# Side-chain preferences of a nanobody against an AsnC/Lrp ligand-binding domain

The target was a protein from candidate division MSBL1 that contains the ligand-binding domain of the AsnC/Lrp transcription regulators.

Target sequence: MAEALILINVEVGTMEKVFERIKKMEQVQRSAMITGPYDIMALAQGRDIEEISQTLMKKIRKIGGVKETTTCVEIE

The site lay mainly across the target's strands, where the hydrophobic Leu5, Leu7, Met41 and Leu43 were accompanied by the charged Glu3, Arg30 and Glu74. It also took in a loop running from Ile34 to Tyr38. The binder was a nanobody of 116 residues, numbered sequentially rather than by an antibody convention.

Starting design: QLQLVESGGGLVQAGGSLRLSCTASGSADLLGWFRQGPGKEREFVAVIDTSLGRAYYVDSVKGRFTISRDNAKNTLYLQMNSLKSEDTAVYYCAAFVVSGEFDNYWGKGTRVTVSS

Folding the sequences together gives this model.
Amino acid sequence: MAEALILINVEVGTMEKVFERIKKMEQVQRSAMITGPYDIMALAQGRDIEEISQTLMKKIRKIGGVKETTTCVEIE
Amino acid sequence: QLQLVESGGGLVQAGGSLRLSCTASGSADLLGWFRQGPGKEREFVAVIDTSLGRAYYVDSVKGRFTISRDNAKNTLYLQMNSLKSEDTAVYYCAAFVVSGEFDNYWGKGTRVTVSS
Repeated sequence: MAEALILINVEVGTMEKVFERIKKMEQVQRSAMITGPYDIMALAQGRDIEEISQTLMKKIRKIGGVKETTTCVEIE
Repeated sequence: QLQLVESGGGLVQAGGSLRLSCTASGSADLLGWFRQGPGKEREFVAVIDTSLGRAYYVDSVKGRFTISRDNAKNTLYLQMNSLKSEDTAVYYCAAFVVSGEFDNYWGKGTRVTVSS
């Protein structure tokens, strides 16, 4: 089981659209739109690092409006 | 309205240790620390999921910093060991309530200066 904190920056005007897509992803357990240096914070779980880095993060980066992502992975 | 009050900042020599505290006036789903160094943008340091107790860290502090909390005192801690000059920053306590609305809260910050 791998867990990750994902910090996301989005293009102006796309916050709600991106957030709704993130919130509905199976791997995303919690998410919030935030005020600060990042726009969206998500807590995710995957089977392993590969599911998070290869599957989930690729899906997130393809969402229209996503500018940058930062992922902090914790392994059990 | 959730209030966050940080304390424990100060001047410390490189290689030294410092413990930051943050007292919260209410409950949150995530509690964490962010920091803003001189001439830099505020960045993520660490966060803890309050229900499961799981912690996440930025790579640059892994193995040196430990986030924890005392549920009875509603207090968040950041134990900072092996401090480096690049750790010099204003450290902000943050709280996030994941309820579907924009509920995030920030403290005023506490300054940490690491001298060589």

All structures and effects on binding described here were predicted by computation, and none was measured in a laboratory. Each trial applied several edits together to the best design so far and was judged against it.

## The target loop and the neighbouring strand

The first trial, Leu52Asn + Asn104Asp, was predicted to strengthen binding. Binder position 52 made no lasting contact in either form. Asn104 had rested against target Ile34 and hydrogen-bonded to the Thr35 backbone; aspartate kept both contacts and added bonds to the Gly36 backbone and Thr35 side chain. A carboxylate can accept hydrogen bonds from several donors, which probably suited this loop, although binder Lys62 and Trp106 lost their bonds to the target backbone. Both edits were carried forward.

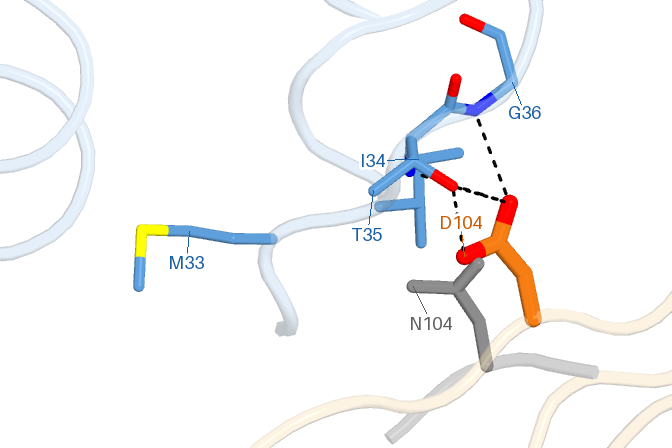
Asn104Asp beside target Met33 to Gly36, with the old side chain in gray, the new in orange and the target residues in blue. These views use one predicted model apiece and draw its polar contacts as dashes; some don't hold up in repeat predictions, and the text doesn't count them.

Arg54Asp + Phe102Arg gave a predicted loss. Binder Arg54 had formed a salt bridge with target Glu3, whereas aspartate placed a negative charge near Glu3 and Glu74, a likely source of repulsion. At binder position 102, arginine exchanged contacts with target Ala32 and Ile34 for Met33 and Thr35.

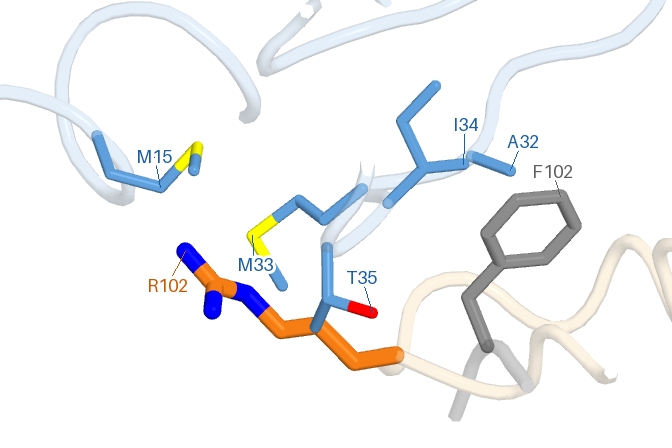
Phe102Arg with target Met15 and Ala32 to Thr35.

Asp29Ser + Phe102Val + Asp104Arg was expected to hurt binding greatly. The binder shifted, its Ser29 and Arg104 held no stable contacts, and its Val102 only grazed target Thr35. Arginine donates hydrogen bonds where aspartate accepts them, which may explain why the bonds to the loop disappeared.

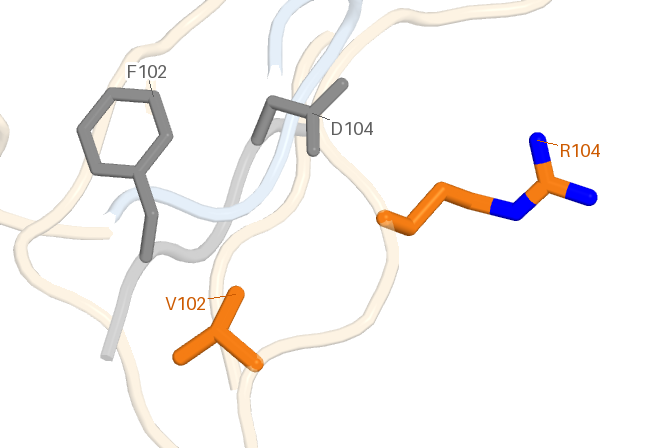
Phe102Val + Asp104Arg, with the old binder laid onto the new pose and no target residue near enough to be drawn.

## The strands around target Glu3 and Leu5

For Tyr56Lys + Val98Asn, the prediction was a large loss. Binder Tyr56 had lain across target Glu3, Ala4, Leu5, Leu43 and Glu74, with a hydrogen bond to Glu3. Lysine reached much the same patch and formed salt bridges with both glutamates, suggesting that charge pairing could not replace a broad aromatic surface. Binder position 98 remained at the fringe of target Ser31.

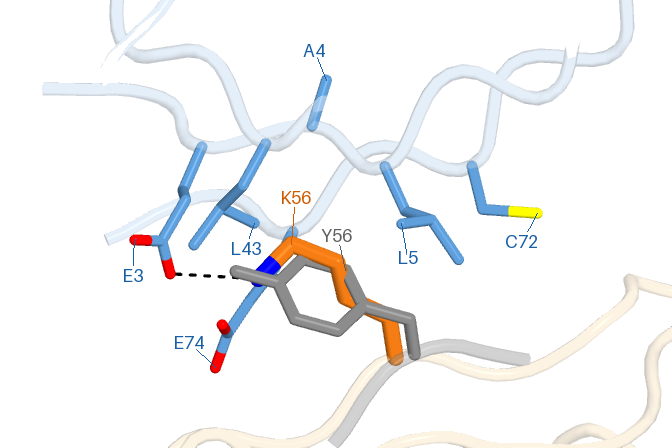
Tyr56Lys among target Glu3, Ala4, Leu5, Leu43, Cys72 and Glu74.

Asp49Arg + Tyr56Ala was predicted to weaken binding severely. The charge reversal at binder position 49 replaced a salt bridge to target Arg30 with one to Glu3, and the small Ala56 met target Val73 and Ile75 instead of the tyrosine's patch. The binder moved, and its Phe44 lost target Leu5 and Tyr38. Either edit could have displaced it.

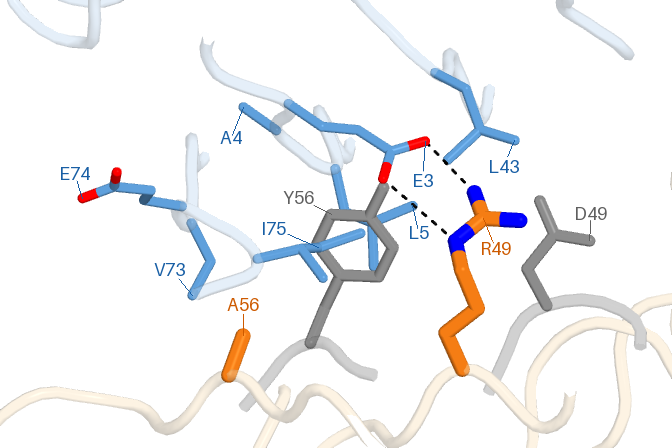
Asp49Arg + Tyr56Ala with target Glu3 to Leu5, Leu43 and Val73 to Ile75.

## The surface from target Arg30 to Leu43

Ser51Arg + Asp104Ile brought a large predicted loss. The variant could not be placed reliably on the target, so its contacts offered no explanation. Binder Ser51 had only brushed target Arg30, while Asp104 had made hydrogen bonds that an isoleucine side chain cannot supply.

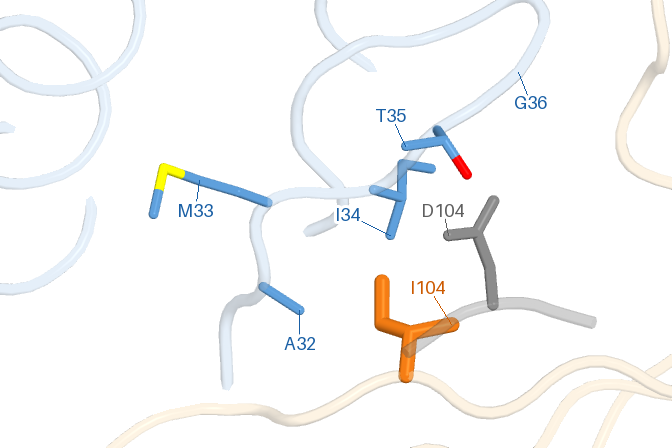
Asp104Ile beside target Ala32 to Gly36.

With Phe102Tyr + Asp104Ser, binding was predicted to weaken sharply. Binder Tyr102 touched target Met33 in place of Ala32 and Ile34. Serine still hydrogen-bonded to target Thr35 but no longer to Gly36, so a short, neutral side chain may have been an incomplete substitute for the carboxylate.

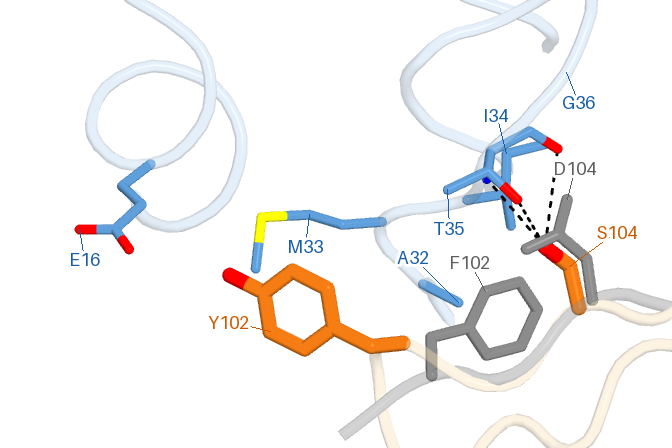
Phe102Tyr + Asp104Ser with target Glu16 and Ala32 to Gly36.

Phe96Leu + Val98Ala + Asp104Ile was expected to hurt considerably. Binder position 96 exchanged target Ile34 and Met41 for Ala32, and Ala98 had no steady partner. Isoleucine stayed against target Ile34 but made none of the aspartate's hydrogen bonds, plausibly leaving the loop's polar groups unsatisfied.

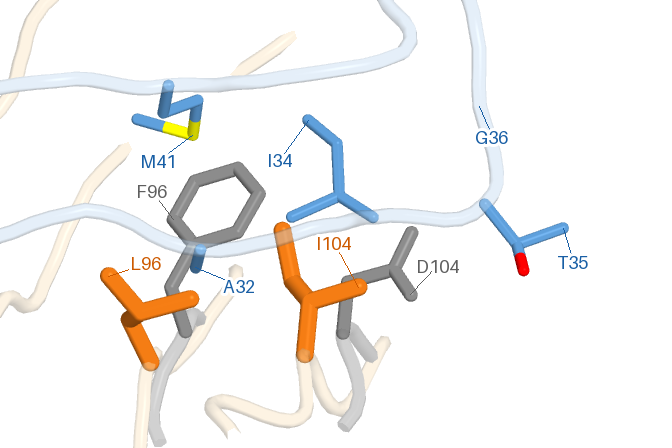
Phe96Leu + Asp104Ile with target Ala32, Ile34 to Gly36 and Met41.

Asp49Trp + Phe102Tyr + Asp104Gln produced a predicted loss. The binder adopted a different pose, with Trp49 against target Ile75 and the salt bridge to Arg30 gone. Its Tyr102 met target Arg30, Ala32 and Met41, while its Gln104 bonded to the backbone of Thr35 and Tyr38. These contacts apparently did not compensate for the arrangement they replaced.

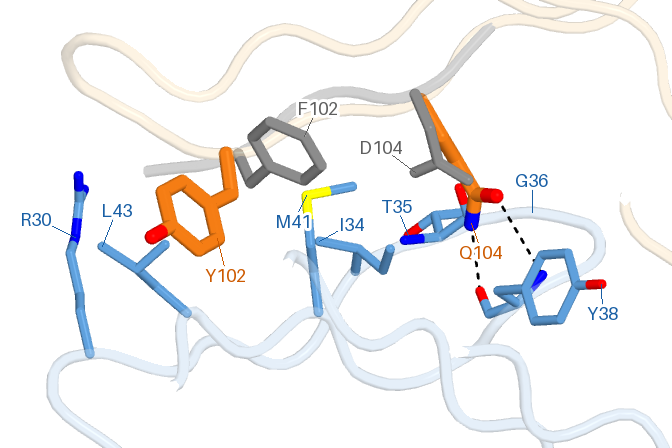
Phe102Tyr + Asp104Gln near target Arg30, Ile34 to Gly36, Tyr38 and Met41, with the old binder laid onto the new pose.

Leu30Phe + Phe102Tyr was predicted to weaken binding. Binder Phe30 retained the leucine's contact with target Leu43 and added Arg30 and Met41. The tyrosine gave up target Ala32 but touched Met15 and Met33 to Thr35. Both side chains reached more of the target, so the contacts did not explain the loss.

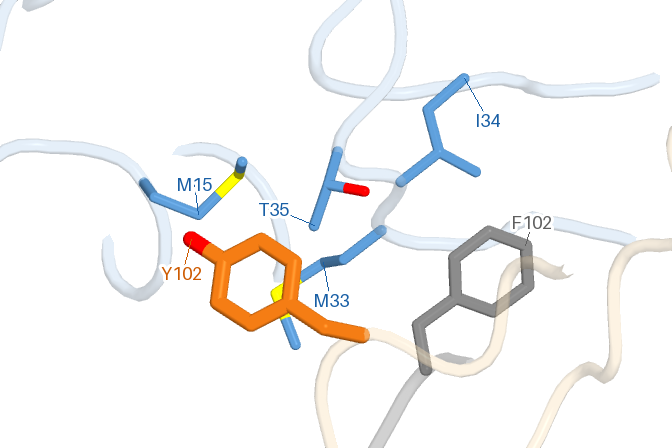
Phe102Tyr near target Met15 and Met33 to Thr35, with the old binder laid onto the new pose.

Ala55Thr + Phe96Leu + Val98Met yielded a predicted gain. Where binder Val98 had scarcely reached target Ser31, the longer, flexible methionine lay along Arg30, Ser31 and Ala32. Binder Leu96 preserved the contacts with target Ile34 and Met41, and position 55 stayed marginal to Glu74. The methionine's reach was a plausible cause, though it was not tested alone. This variant became the best design so far.

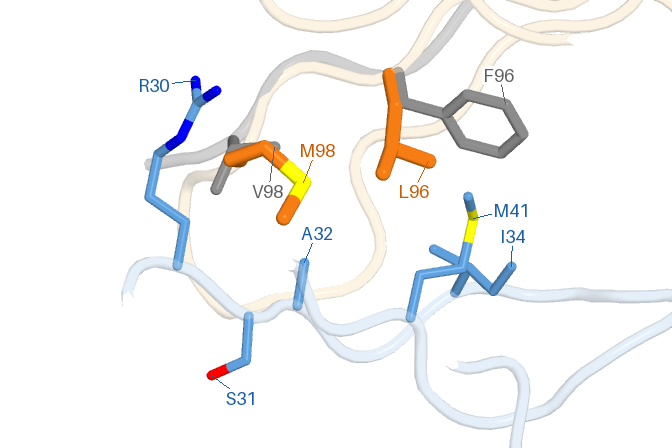
Phe96Leu + Val98Met with target Arg30 to Ala32, Ile34 and Met41.

Met98Arg + Asp103Thr + Asp104Val was expected to hurt badly. No dependable model of the complex emerged. Binder Asp103 had been peripheral, but valine removed the carboxylate that held target Thr35, and arginine put a positive charge at a position that had adjoined target Arg30. Either might have contributed.

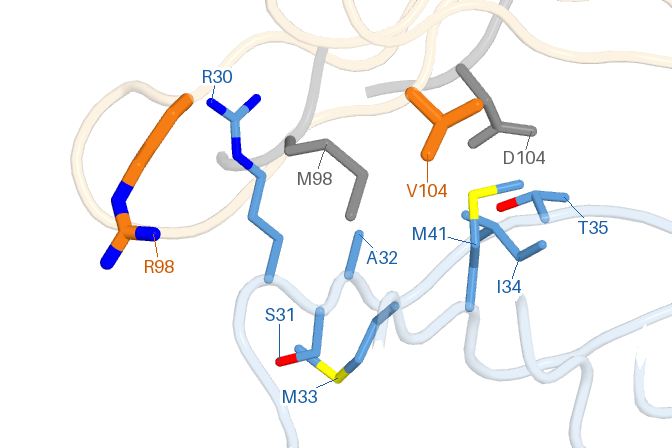
Met98Arg + Asp104Val with target Arg30 to Thr35 and Met41.

Leu96Ile + Phe102Lys was expected to help. Binder Ile96 met the same hydrophobic pair as leucine, target Ile34 and Met41. Lysine kept target Met33 and Ile34 but lost Met15, Thr35 and a backbone hydrogen bond to Met33. The contacts did not account for the gain, although lysine might suit a partly exposed position by keeping its charged tip in water. Both edits were retained.

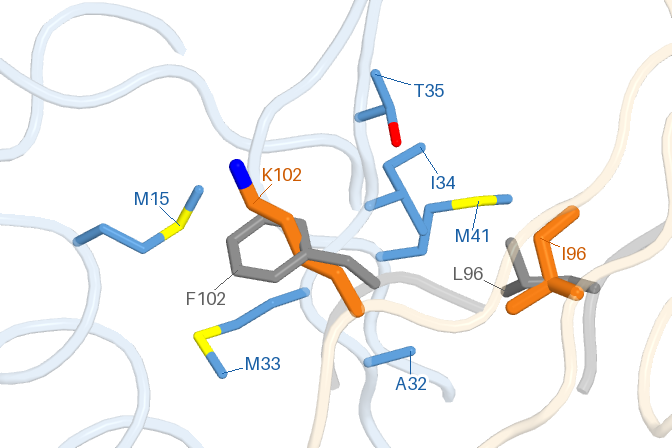
Leu96Ile + Phe102Lys with target Met15, Ala32 to Thr35 and Met41.

## Target Thr35 and the acidic patch

Asp29Trp + Asp104Leu led to a large predicted loss. Binder Asp29 had only skimmed target Arg30, whereas tryptophan covered Arg30 to Ala32 and Leu43. It may have competed with binder Met98, which lost Ser31 and Ala32. Leucine kept the contact with target Ile34 but forfeited the hydrogen bonds to Thr35.

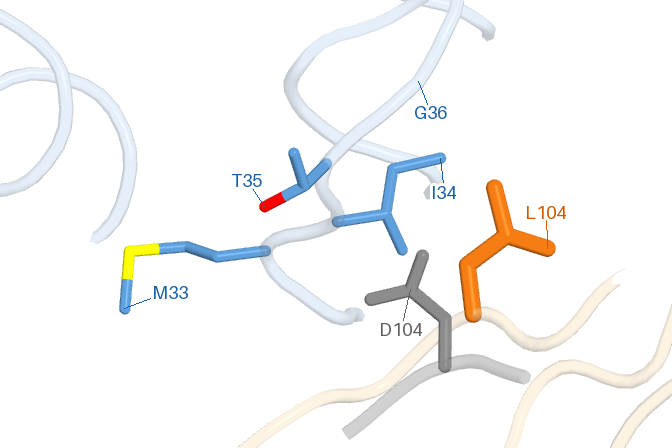
Asp104Leu beside target Met33 to Gly36.

Arg54Trp + Asp104Arg was predicted to weaken binding greatly. The variant's placement was too uncertain to interpret. The edits had, however, removed both the binder's positive charge facing target Glu3 and Glu74 and its hydrogen-bond acceptor facing Thr35.

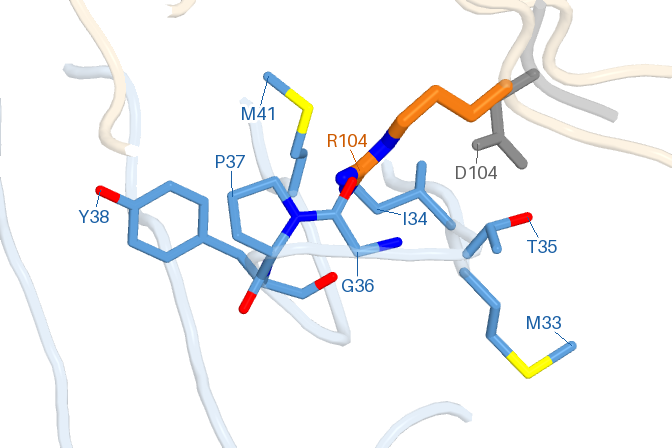
Asp104Arg near target Met33 to Tyr38 and Met41, with the variant laid onto the earlier design's pose.

Arg54Gly + Asp104Thr resulted in a predicted loss. Glycine, having no side chain, gave up the salt bridges to target Glu3 and Glu74. Threonine kept a bond to the target's Thr35 backbone but lost the side-chain bond and the contact with Ile34. Both changes thinned the polar contacts, which probably underlay the result.

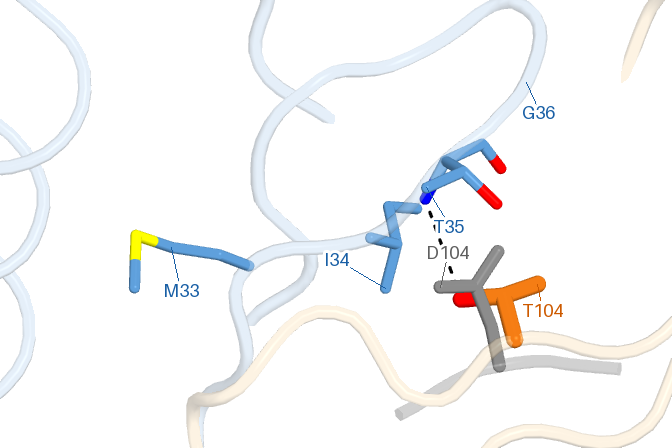
Asp104Thr beside target Met33 to Gly36.

Asp29Glu + Arg54Val + Tyr56Lys was expected to hurt severely. Binder position 29 remained peripheral, and Val54 could not maintain the arginine's salt bridges. Lysine paired with target Glu3 but lost the tyrosine's contacts with Leu43 and Cys72, so charge pairing and hydrophobic coverage both appeared to suffer.

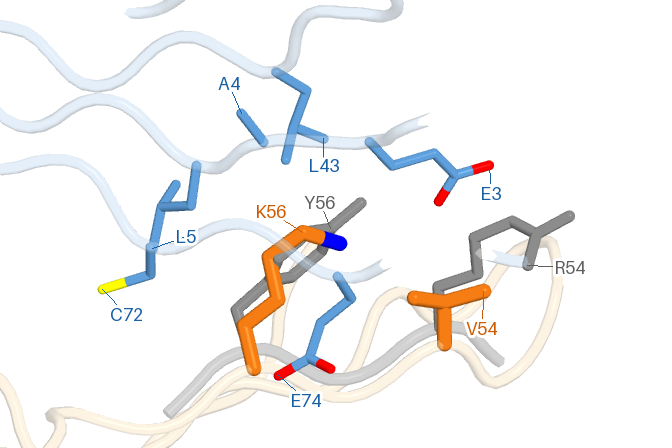
Arg54Val + Tyr56Lys with target Glu3 to Leu5, Leu43, Cys72 and Glu74.

For Tyr56Lys + Met98Lys + Asp104Trp, a large loss was predicted. The modelled complex was too doubtful to show new contacts. Binder Tyr56 and Met98 had covered the target's strands and Asp104 had held its loop, and the effects of replacing them could not be separated.

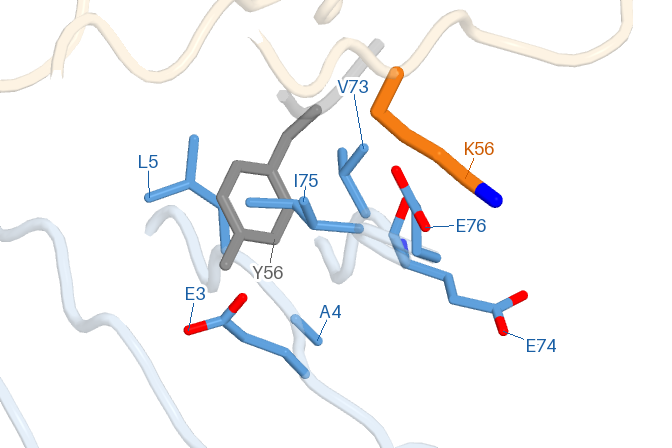
Tyr56Lys with target Glu3 to Leu5 and Val73 to Glu76.

## The interface as a whole

The best design overall came from the thirteenth trial. It differed from the start by Leu52Asn + Ala55Thr + Phe96Ile + Val98Met + Phe102Lys + Asn104Asp, which together gave a large predicted gain and a confidently modelled interface.

Final design: QLQLVESGGGLVQAGGSLRLSCTASGSADLLGWFRQGPGKEREFVAVIDTSNGRTYYVDSVKGRFTISRDNAKNTLYLQMNSLKSEDTAVYYCAAIVMSGEKDDYWGKGTRVTVSS

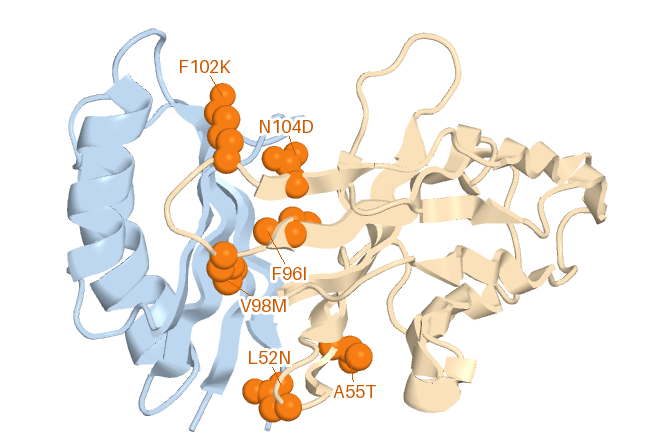
The final complex, with the target in pale blue, the binder in pale orange and the side chains that differ from the start as orange spheres.

At the target loop, the predictions favored aspartate at binder position 104, hydrogen-bonded to the backbone and side chain of Thr35. Every variant that replaced it fared worse, although each also carried other edits. Binder Phe34, Arg42, Phe44 and Trp106, which were never varied, covered target Gly36 to Tyr38, with Phe44 extending to Leu5, Leu7 and Cys72.

On the strands, the predictions favored an aromatic Tyr56 over target Leu5 and Leu43, a positive Arg54 beside target Glu3 and Glu74, and a negative Asp49, supported by Ser51, at target Arg30. They also favored an aliphatic side chain at binder position 96 against target Ile34 and Met41, and a long, uncharged one at 98 along target Arg30 to Ala32. Binder position 102 did not need a ring, since lysine served in the best design, but variants with arginine, valine or tyrosine there all lost ground.

The changes to avoid, on these predictions, were removing the binder's carboxylate at 104, trading its Tyr56 for lysine or alanine, and removing or reversing its charges at 49 and 54. Variants with larger aromatics at binder positions 29 or 30 also fared worse, even though those side chains touched more of the target.